# Fitting a nanobody to an Anoxybacillus endonuclease

How can one binder satisfy a surface where acidic, basic and nonpolar side chains lie side by side? Covering the nonpolar groups is usually favorable, but every charge or backbone group that loses its water needs a new partner. A patch of strands, loops and a little helix on a nucleotide excision repair endonuclease from Anoxybacillus poses this problem to a nanobody. All structures and binding outcomes here are computed, and none were measured.

Target sequence: MIKIDVPKEDIAVRVNNIELIPRKSGIYLLYGEDKNLLYIGKAENLRDRVKVHVSGQDFSSRKFSRLIQSISCIFVSCPMERDIYETYMINVLKPSFNTKKVYLYESEIMKNRRLKRRKKIEEENPLRFEKNVIDINIPDDFSL

Starting nanobody: EVQLVESGGGLVQAGGSLRLSCVASGINFYSWSTAWYRQPPGNERDWVATINTKRTHWADSVKGRFTVSRDNAKNTLYLQMNSLEPEDTATYYCWDQKEHIWGQGTLVTVSS

The predicted pose of the binder on its target:
């Protein structure tokens, strides 16, 4: 696998301080409790995009919007670089709720979709489908 | 405990310069990822600049006029403000992103 030198984060805020995020272009990382990495995305306007995820108004974030505790951003003005960094970071850091650009792992939301489909086949068995325990850790040696 | 103290504000004529300081205490090395914000009278706090160990970024409104520097020995962050305009009038705050701590602010007034 190629190695890309990803820039360090430029701003980090708690979820109640999302208004401190500037309206710049870049990459955002959404963290839950204990710095569990939930989601990585890109935006032309970081503040507006993060506000949408936190509000729960986006279909892509409804499953995790309530879990968001903090946000980190990396300012990246070039759209091509945003796509490259987003794709690379998703597959290295393995956030649990990404479904697009996931090539090197199965995200937790993808796993739950697969298990839900199997459980539907076993519908006459009243066993509960899942405990919603998300165990996501950033590798110790990841230098963001 | 962790504290940030801004200083260097004052009254200056348009076109002038000021250098602001933010002295940190109780913060370890990871807290050097800091930002400058400013709050114009009657307005919300606006982002000005961010510095981490590798890069600096500026708001478009201050780009080319402001620079950020750091003195690790003094645990101090500087904001050099040149070519000041009346629109730069604000209370300037240092923000520590690791501990989520503000300084108390230093007032900059730019007269026309």
């Amino acid at each position: 696998m190629i190695k890309i030198d990803v820039p360090k984060e430029d701003i980090a805020v708690r979820v109640n301080n999302i208004e401190l995020i500037p309206r710049k272009s870049g990459i955002y990382l959404l963290y839950g409790e204990d710095k569990n990495l939930l989601y990585i995305g890109k935006a032309e306007n970081l503040r507006d995009r993060v506000k949408v995820h936190v509000s729960g108004q986006d279909f892509s974030s409804r499953k995790f919007s309530r879990l968001i505790q903090s946000i980190s951003c990396i300012f990246v003005s070039c759209p091509m670089e945003r796509d490259i960094y987003e794709t690379y970071m998703i597959n290295v850091l393995k956030p649990s709720f990404n479904t697009k650009k996931v090539y090197l792992y199965e995200s937790e939301i993808m796993k739950n979709r697969r298990l839900k489909r199997r459980k539907k086949i076993e519908e006459e068995n009243p066993l509960r489908f899942e405990k919603n325990v998300i165990d996501i850790n950033i590798p110790d040696d990841f230098s963001l | 405990e962790v504290q940030l103290v801004e200083s260097g504000g004052g009254l200056v004529q348009a076109g002038g310069s000021l250098r602001l300081s933010c002295v940190a205490s109780g913060i370890n090395f990871y807290s050097w990822s800091t930002a400058w914000y400013r709050q114009p009278p009657g307005n919300e706090r606006d982002w000005v600049a961010t510095i981490n160990t590798k890069r600096t970024h500026w708001a478009d409104s201050v780009k080319g006029r402001f620079t950020v520097s750091r003195d690790n020995a003094k645990n101090t962050l500087y904001l050099q403000m040149n070519s000041l305009e009346p629109e730069d009038t604000a209370t300037y705050y240092c923000w520590d992103q690791k501990e989520h701590i503000w300084g108390q602010g230093t007032l900059v007034t730019v007269s026309s």

Numbering is sequential along each chain and follows no antibody scheme. At the start, the binder's CDR2 loop surrounds target Asp10, CDR3 runs along the target strand through Arg14, and the framework meets target Leu20, Pro22, Lys24 and Phe75. Each variant is built on the running best, initially this design.

## 1. Positions 28 and 100

The edits are asparagine 28 to aspartate in CDR1 and histidine 100 to phenylalanine in CDR3. Asn28 has no lasting contact, while His100 rests against target Val13 and Arg14. Would this variant be preferred for engaging the target?

Yes, it is predicted to bind better and becomes the running best. Phe100 also reaches target Ala12, whose backbone gains a hydrogen bond from binder Trp95. Asp28 stays clear of the target. Fuller coverage of the strand is a plausible reason, though neither edit is isolated.

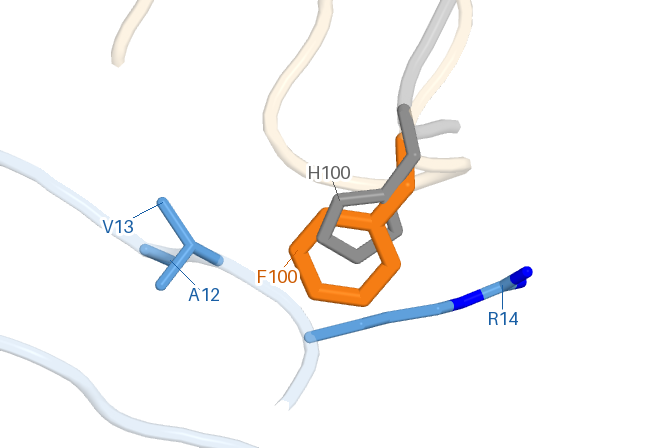
Histidine 100 to phenylalanine, with the old side chain gray, the new one orange, and target Ala12, Val13 and Arg14 blue. Throughout, dashed lines are the polar contacts of just the one model drawn; only those that persist from model to model count as bonds in the text.

## 2. Position 52

In CDR2, Asn52 hydrogen-bonds to target Asp10 and the Glu9 backbone. Would asparagine 52 to arginine compromise the binder's hold?

Yes, the predicted hold loosens, and the edit is dropped. Arg52 keeps the backbone bond and leans on target Lys8, but does not pair with Asp10 despite its opposite charge. In this setting, the lost bond may outweigh the new packing.

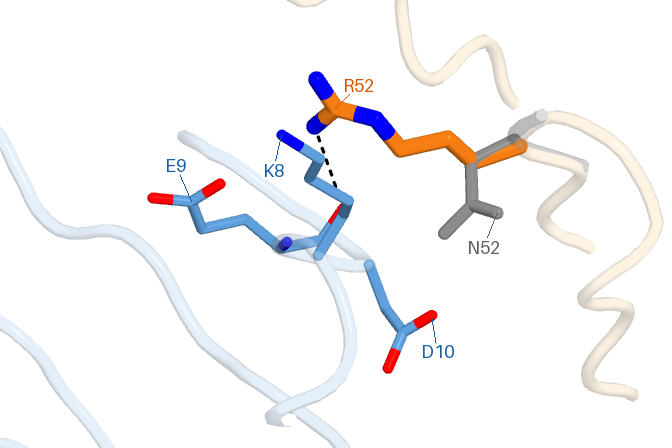
Asparagine 52 to arginine beside target Lys8, Glu9 and Asp10.

## 3. Position 97

In CDR3, Gln97 bonds to the backbone of target Asp10 and Ala12 and lies against Ile11 and Ala12. Would glutamine 97 to valine make binding weaker or stronger?

Stronger, by prediction, and the edit carries forward. Val97 gives up both bonds but keeps the packing, while binder Tyr37 gains contact with target Ile11, and binder Trp95 with target Val13. A compact, branched side chain probably lets its neighbors settle onto this nonpolar stretch.

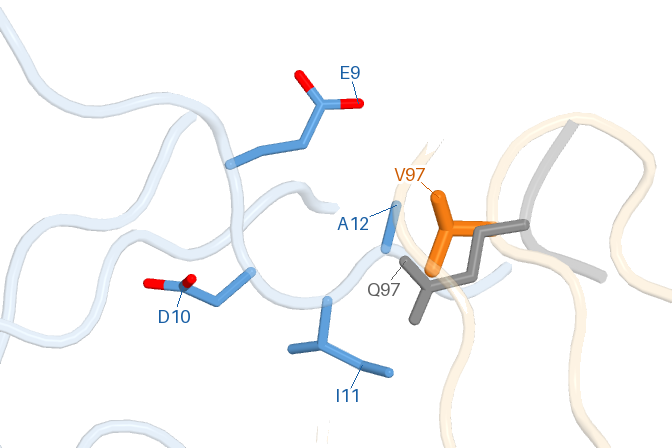
Glutamine 97 to valine beside target Asp10, Ile11 and Ala12.

## 4. Positions 57 and 99

His57 in CDR2 bonds to target Asp10 and touches Phe75, while Glu99 in CDR3 grazes target Arg14. After histidine 57 to tyrosine and glutamate 99 to tyrosine, does the binder attach better?

No, it is predicted to attach far less well, and neither edit stays. Tyr99 remains peripheral. Tyr57 keeps the packing without the hydrogen bond, and binder Arg55 loses its links to target Asp10 and Phe75. The larger ring may disturb that polar cluster, although either edit could contribute.

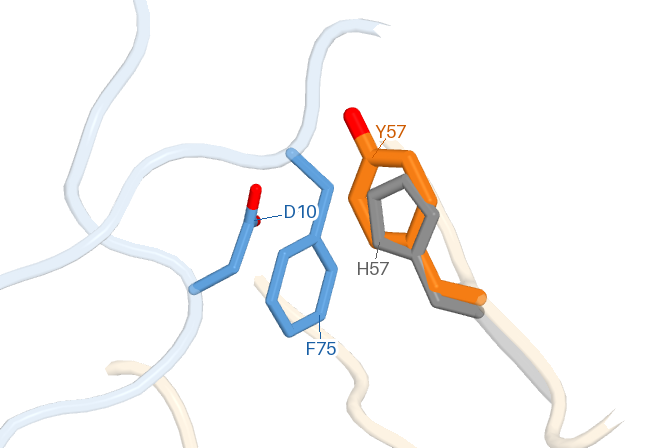
Histidine 57 to tyrosine beside target Asp10 and Phe75.

## 5. Positions 55 and 100

Arg55 in CDR2 forms a salt bridge with target Asp10, bonds to the Phe75 backbone and touches Pro7. Binder Phe100 covers target Ala12, Val13, Arg14 and Ser70, and its backbone bonds to Arg14. Would a variant with arginine 55 to isoleucine and phenylalanine 100 to tyrosine be preferred?

No, the running best is predicted to bind better and stays. Tyr100 still covers the strand and bonds to target Lys35, but Ile55 finds no stable partner. Losing arginine's charge and hydrogen bonding is the likelier cost.

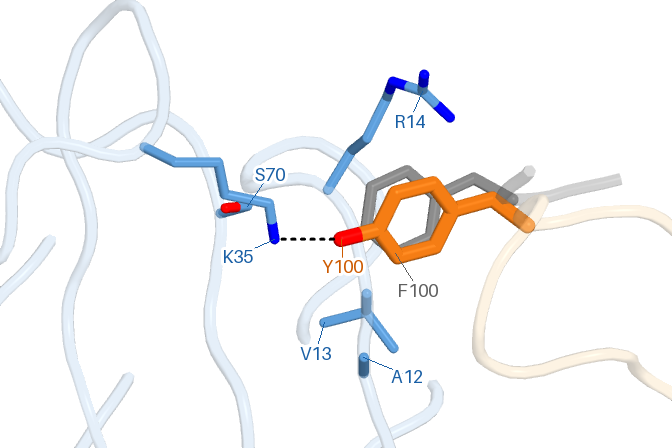
Phenylalanine 100 to tyrosine with target Ala12, Val13, Arg14 and Lys35.

## 6. Position 95

Trp95 in CDR3 bonds to the target's Ala12 backbone and sits against Val13 and Leu20. Would tryptophan 95 to glutamine compromise the hold?

Unlikely; the predicted hold is about the same, and the edit is not kept. Gln95 preserves the bond without the packing. Other contacts shift, and new ones, such as binder Arg45 against target Leu20, may compensate.

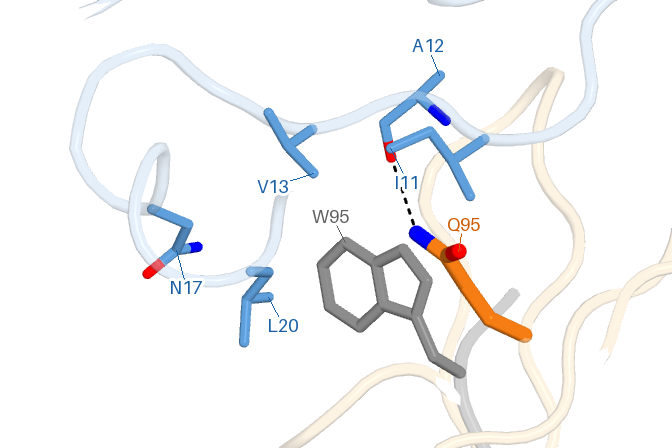
Tryptophan 95 to glutamine with target Ala12, Val13 and Leu20.

## 7. Positions 55 and 100

Binder Arg55 pairs with target Asp10, and binder Phe100 covers the strand. Would arginine 55 to lysine with phenylalanine 100 to asparagine make binding weaker or stronger?

Far weaker, in the prediction, so both are discarded. Lys55 holds no stable contact, and Asn100 only brushes target Ala12 and Arg14. Positive charge alone may not replace arginine's branched array of hydrogen-bond donors, but the lost ring confounds the comparison.

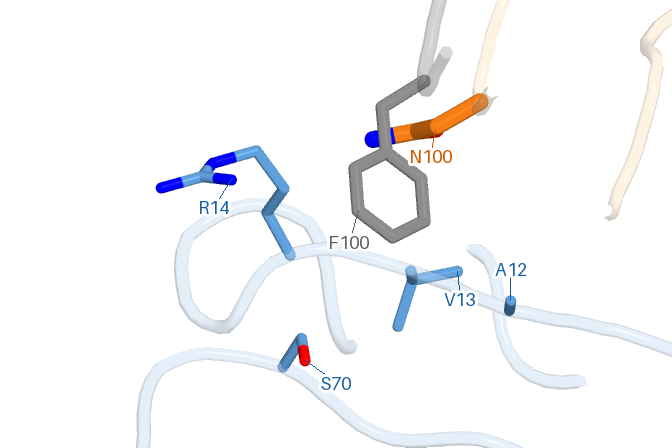
Phenylalanine 100 to asparagine with target Ala12, Val13 and Arg14.

## 8. Position 100

Binder Phe100 spans target Ala12 through Arg14 and reaches Ser70. After phenylalanine 100 to tyrosine alone, does the binder attach better?

No, predicted attachment is about as before, and phenylalanine stays. Tyr100 loses the Ser70 contact and the backbone bond to Arg14, but its similar ring keeps the strand packing. This points to the Arg55 edit as the main cost in variant 5.

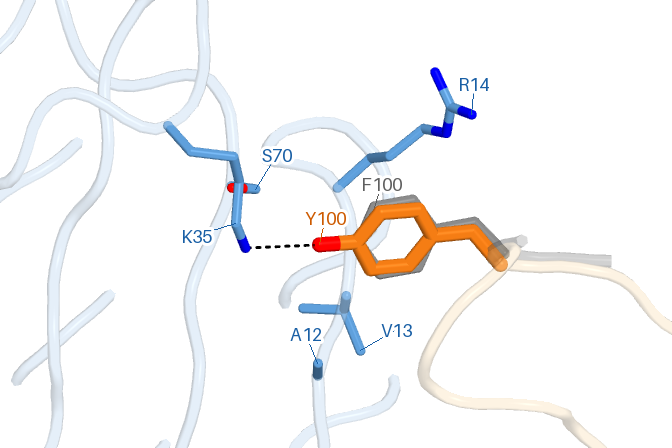
Phenylalanine 100 to tyrosine with target Ala12, Val13, Arg14 and Ser70.

## 9. Positions 28, 32, 54 and 100

The edits are aspartate 28 to isoleucine, tryptophan 32 to arginine, lysine 54 to aspartate and phenylalanine 100 to glutamine. The first two, in CDR1, lack lasting contacts; Lys54 in CDR2 pairs with target Asp5, and Phe100 covers the strand. Would this variant be preferred?

No, the running best is expected to bind better and remains. Asp54 loses the salt bridge. Gln100 touches target Val13 and bonds to the Arg14 backbone, while binder Trp95 lets go of the strand. The charge reversal may hurt, but four edits cannot be separated.

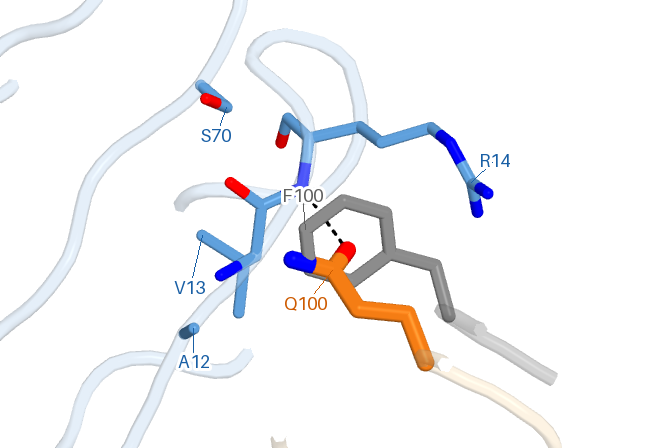
Phenylalanine 100 to glutamine with target Ala12, Val13 and Arg14.

## 10. Positions 97 and 100

Binder Val97 and Phe100 together cover target Ile11 through Arg14. Would valine 97 to isoleucine with phenylalanine 100 to serine compromise the hold?

Yes, the modelled hold weakens, and neither is kept. Ile97 retains valine's contacts, whereas Ser100 only skims target Ala12. Serine is probably too short to engage the strand.

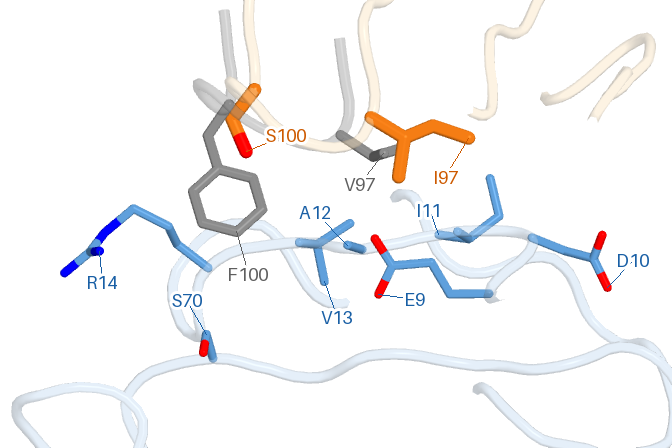
Valine 97 to isoleucine and phenylalanine 100 to serine along target Glu9 through Arg14.

## 11. Positions 97 and 100

Binder Val97 meets target Ile11 and Ala12, with Phe100 farther along that strand. Would valine 97 to glycine with phenylalanine 100 to leucine make binding weaker or stronger?

Far weaker, as computed, and the running best stands. Gly97 scarcely reaches target Ala12, Leu100 misses target Val13, and binder Trp95 shifts toward target Ile11. Reduced nonpolar coverage, perhaps with a looser loop around glycine, could explain the loss.

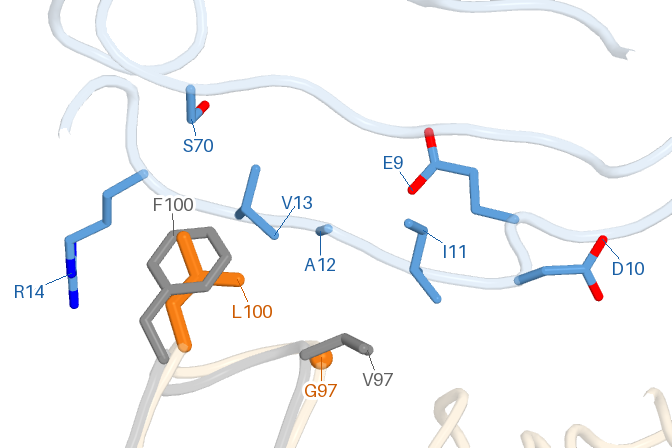
Valine 97 to glycine and phenylalanine 100 to leucine along target Glu9 through Arg14.

## 12. Positions 33, 52, 54 and 100

The edits are serine 33 to alanine in CDR1, asparagine 52 to valine, lysine 54 to arginine and phenylalanine 100 to tyrosine. Ser33 and Asn52 bond to the target's Glu9 backbone, Asn52 also to Asp10. Lys54 pairs with target Asp5, and Phe100 covers the strand. Does the binder now attach better?

No, predicted attachment is far poorer, and all four are dropped. Ala33 and Val52 merely touch target Asp10 and Lys8, respectively, and Arg54 has no lasting partner. Since Tyr100 was tolerated alone, the missing polar bonds are the likely cause.

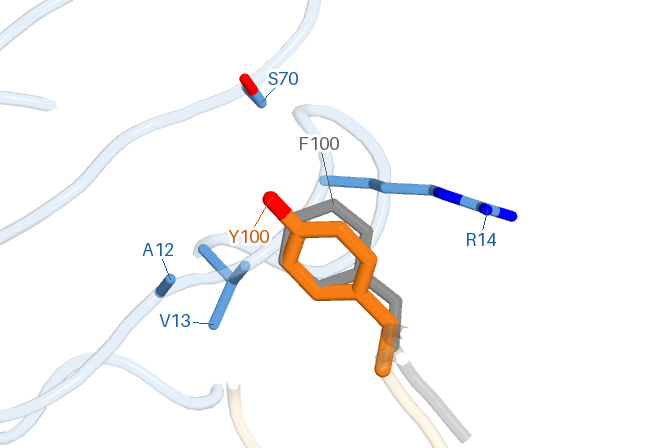
Phenylalanine 100 to tyrosine beside target Ala12, Val13 and Arg14.

## 13. Positions 29, 52, 58 and 100

The edits are phenylalanine 29 to isoleucine, asparagine 52 to arginine, tryptophan 58 to tyrosine and phenylalanine 100 to glutamine. Phe29 in CDR1 has no lasting contact, Asn52 bonds to target Glu9 and Asp10, Trp58 in CDR2 grazes target Lys24, and Phe100 covers the strand. Would this variant be preferred?

Yes, it is predicted to bind better, and all four carry forward. Gln100 bonds to the backbone of target Ala12 and Arg14, the Tyr58 backbone to target Lys24, and binder Ser33 to the target's Asp10 backbone. Arg52 meets target Lys8 and Glu9, while Ile29 stays clear. The added bonds may explain the gain. Both Arg52 and Gln100 appeared in losing variants, so their value seems to depend on context.

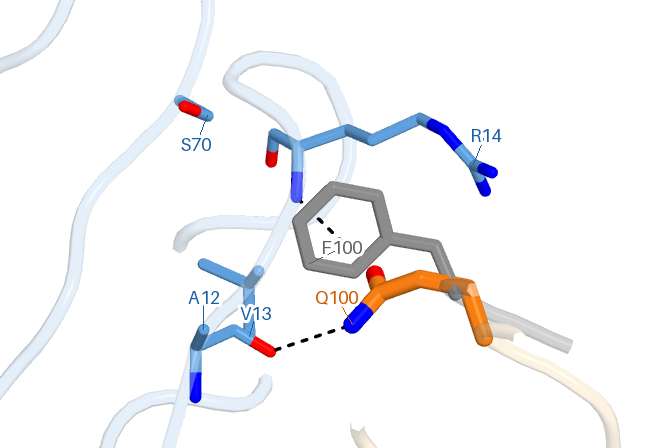
Phenylalanine 100 to glutamine beside target Ala12, Val13 and Arg14.

## 14. Position 31

Ser31 in CDR1 makes no consistent target contact. Would serine 31 to aspartate compromise the hold?

Unlikely; the computed hold is about the same, and serine stays. Asp31 also lacks a partner, so its charge probably remains in water.

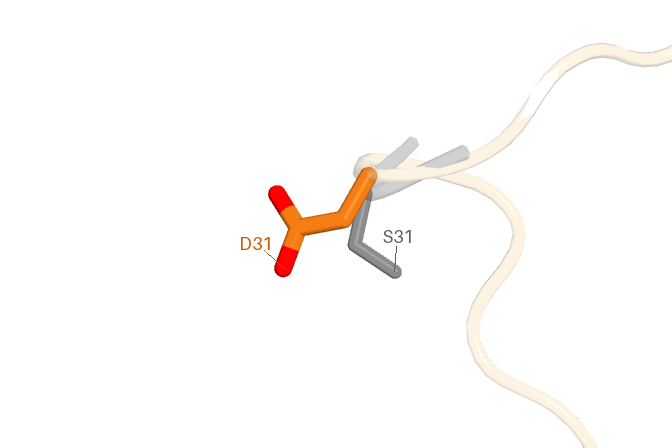
Serine 31 to aspartate, with no target residue near enough to draw.

## 15. Positions 33, 50, 52 and 55

The edits are serine 33 to asparagine, threonine 50 to valine, arginine 52 to serine and arginine 55 to glutamate. Ser33 and Arg52 bond to the target backbone around Glu9, Thr50 in CDR2 skims target Asp10 and Phe75, and Arg55 pairs with that aspartate. Would binding be weaker or stronger?

Far weaker, by prediction, and the variant is discarded. It cannot be placed reliably on the target, so its contacts are unknown. Repulsion between Glu55 and target Asp10 is one plausible contributor.

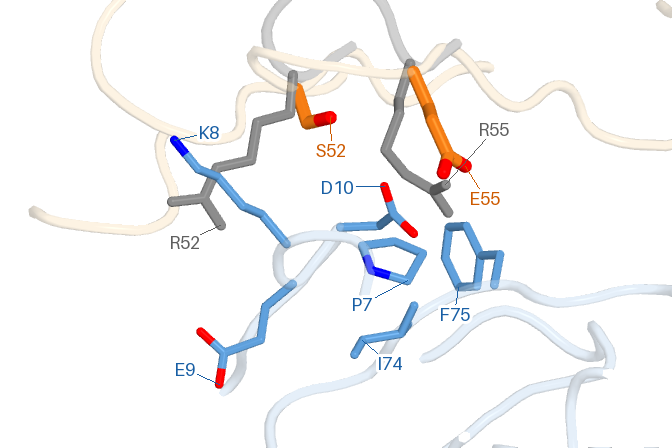
Arginine 55 to glutamate and arginine 52 to serine, laid onto the earlier design's pose near target Pro7 through Asp10 and Phe75.

## 16. Positions 50, 55, 57 and 99

The edits are threonine 50 to isoleucine, arginine 55 to phenylalanine, histidine 57 to arginine and glutamate 99 to serine. Thr50 and Glu99 make only glancing contacts, Arg55 links target Asp10 and Phe75, and His57 rests on the latter. Does the binder attach better afterward?

No, it is expected to attach far less well, and nothing is kept. The modelled arrangement is too uncertain to assign contacts. Arginine at 57 apparently cannot stand in for arginine at 55 in this combination.

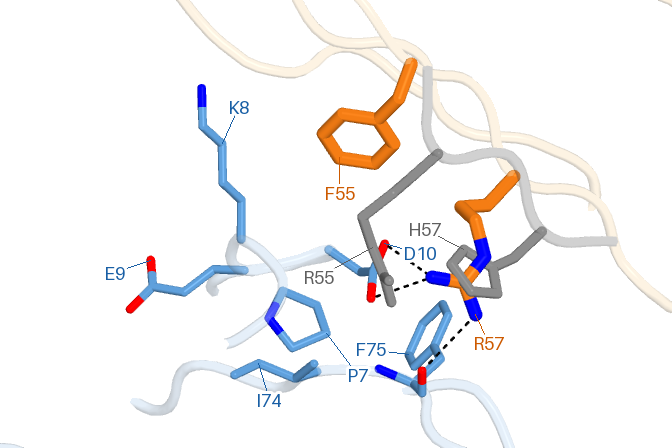
Arginine 55 to phenylalanine and histidine 57 to arginine with target Pro7, Asp10 and Phe75.

## 17. Position 55

Binder Arg55 touches target Pro7, pairs with Asp10 and bonds to the Phe75 backbone. Would a variant with only arginine 55 to leucine be preferred?

No, the running best is predicted to bind far better and is retained. Leu55 loses all three contacts. Binder Arg52 takes over the salt bridge to target Asp10 without rescuing the design, which suggests that Arg55 matters for tying several target groups together.

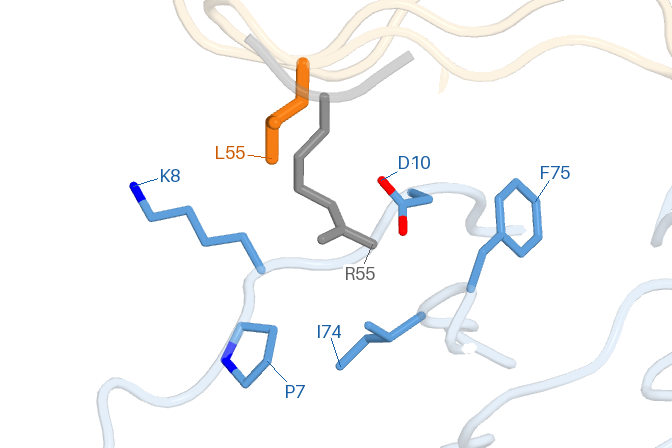
Arginine 55 to leucine with target Pro7, Asp10 and Phe75.

## What the target asks of a binder

Variant 13 is the overall best, with a confidently modelled interface and far better predicted binding than the start. It differs from the start by Asp28, Ile29, Arg52, Tyr58, Val97 and Gln100.

Final sequence: EVQLVESGGGLVQAGGSLRLSCVASGIDIYSWSTAWYRQPPGNERDWVATIRTKRTHYADSVKGRFTVSRDNAKNTLYLQMNSLEPEDTATYYCWDVKEQIWGQGTLVTVSS

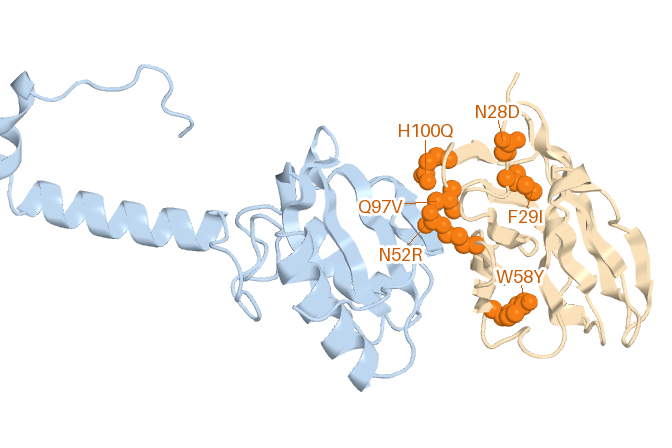
The final complex, with the target pale blue, the binder pale orange and side chains that differ from the start as orange spheres.

The predictions most clearly favor arginine at binder position 55, joining target Pro7, Asp10 and Phe75. Around it they favor hydrogen-bond donors facing the target backbone: serine at 33, and asparagine or arginine at 52 depending on the accompanying edits. Binder His57 rests on target Phe75, and the Tyr58 backbone meets target Lys24.

Along the target strand, they favor compact, nonpolar valine at binder position 97. Position 100 suits a side chain that reaches the strand, either an aromatic ring or, in the final combination, a glutamine that bonds to its backbone. Framework Tyr37 and Trp102 cover target Leu20, and framework Trp47 covers target Pro22, Lys24 and Phe75, though no edit tests these three.

Above all, the predictions argue against replacing Arg55. With less certainty, because the edits came in groups, they also disfavor nonpolar side chains at binder positions 33 and 52, aspartate at 54, tyrosine at 57, glycine at 97 and short polar side chains at 100.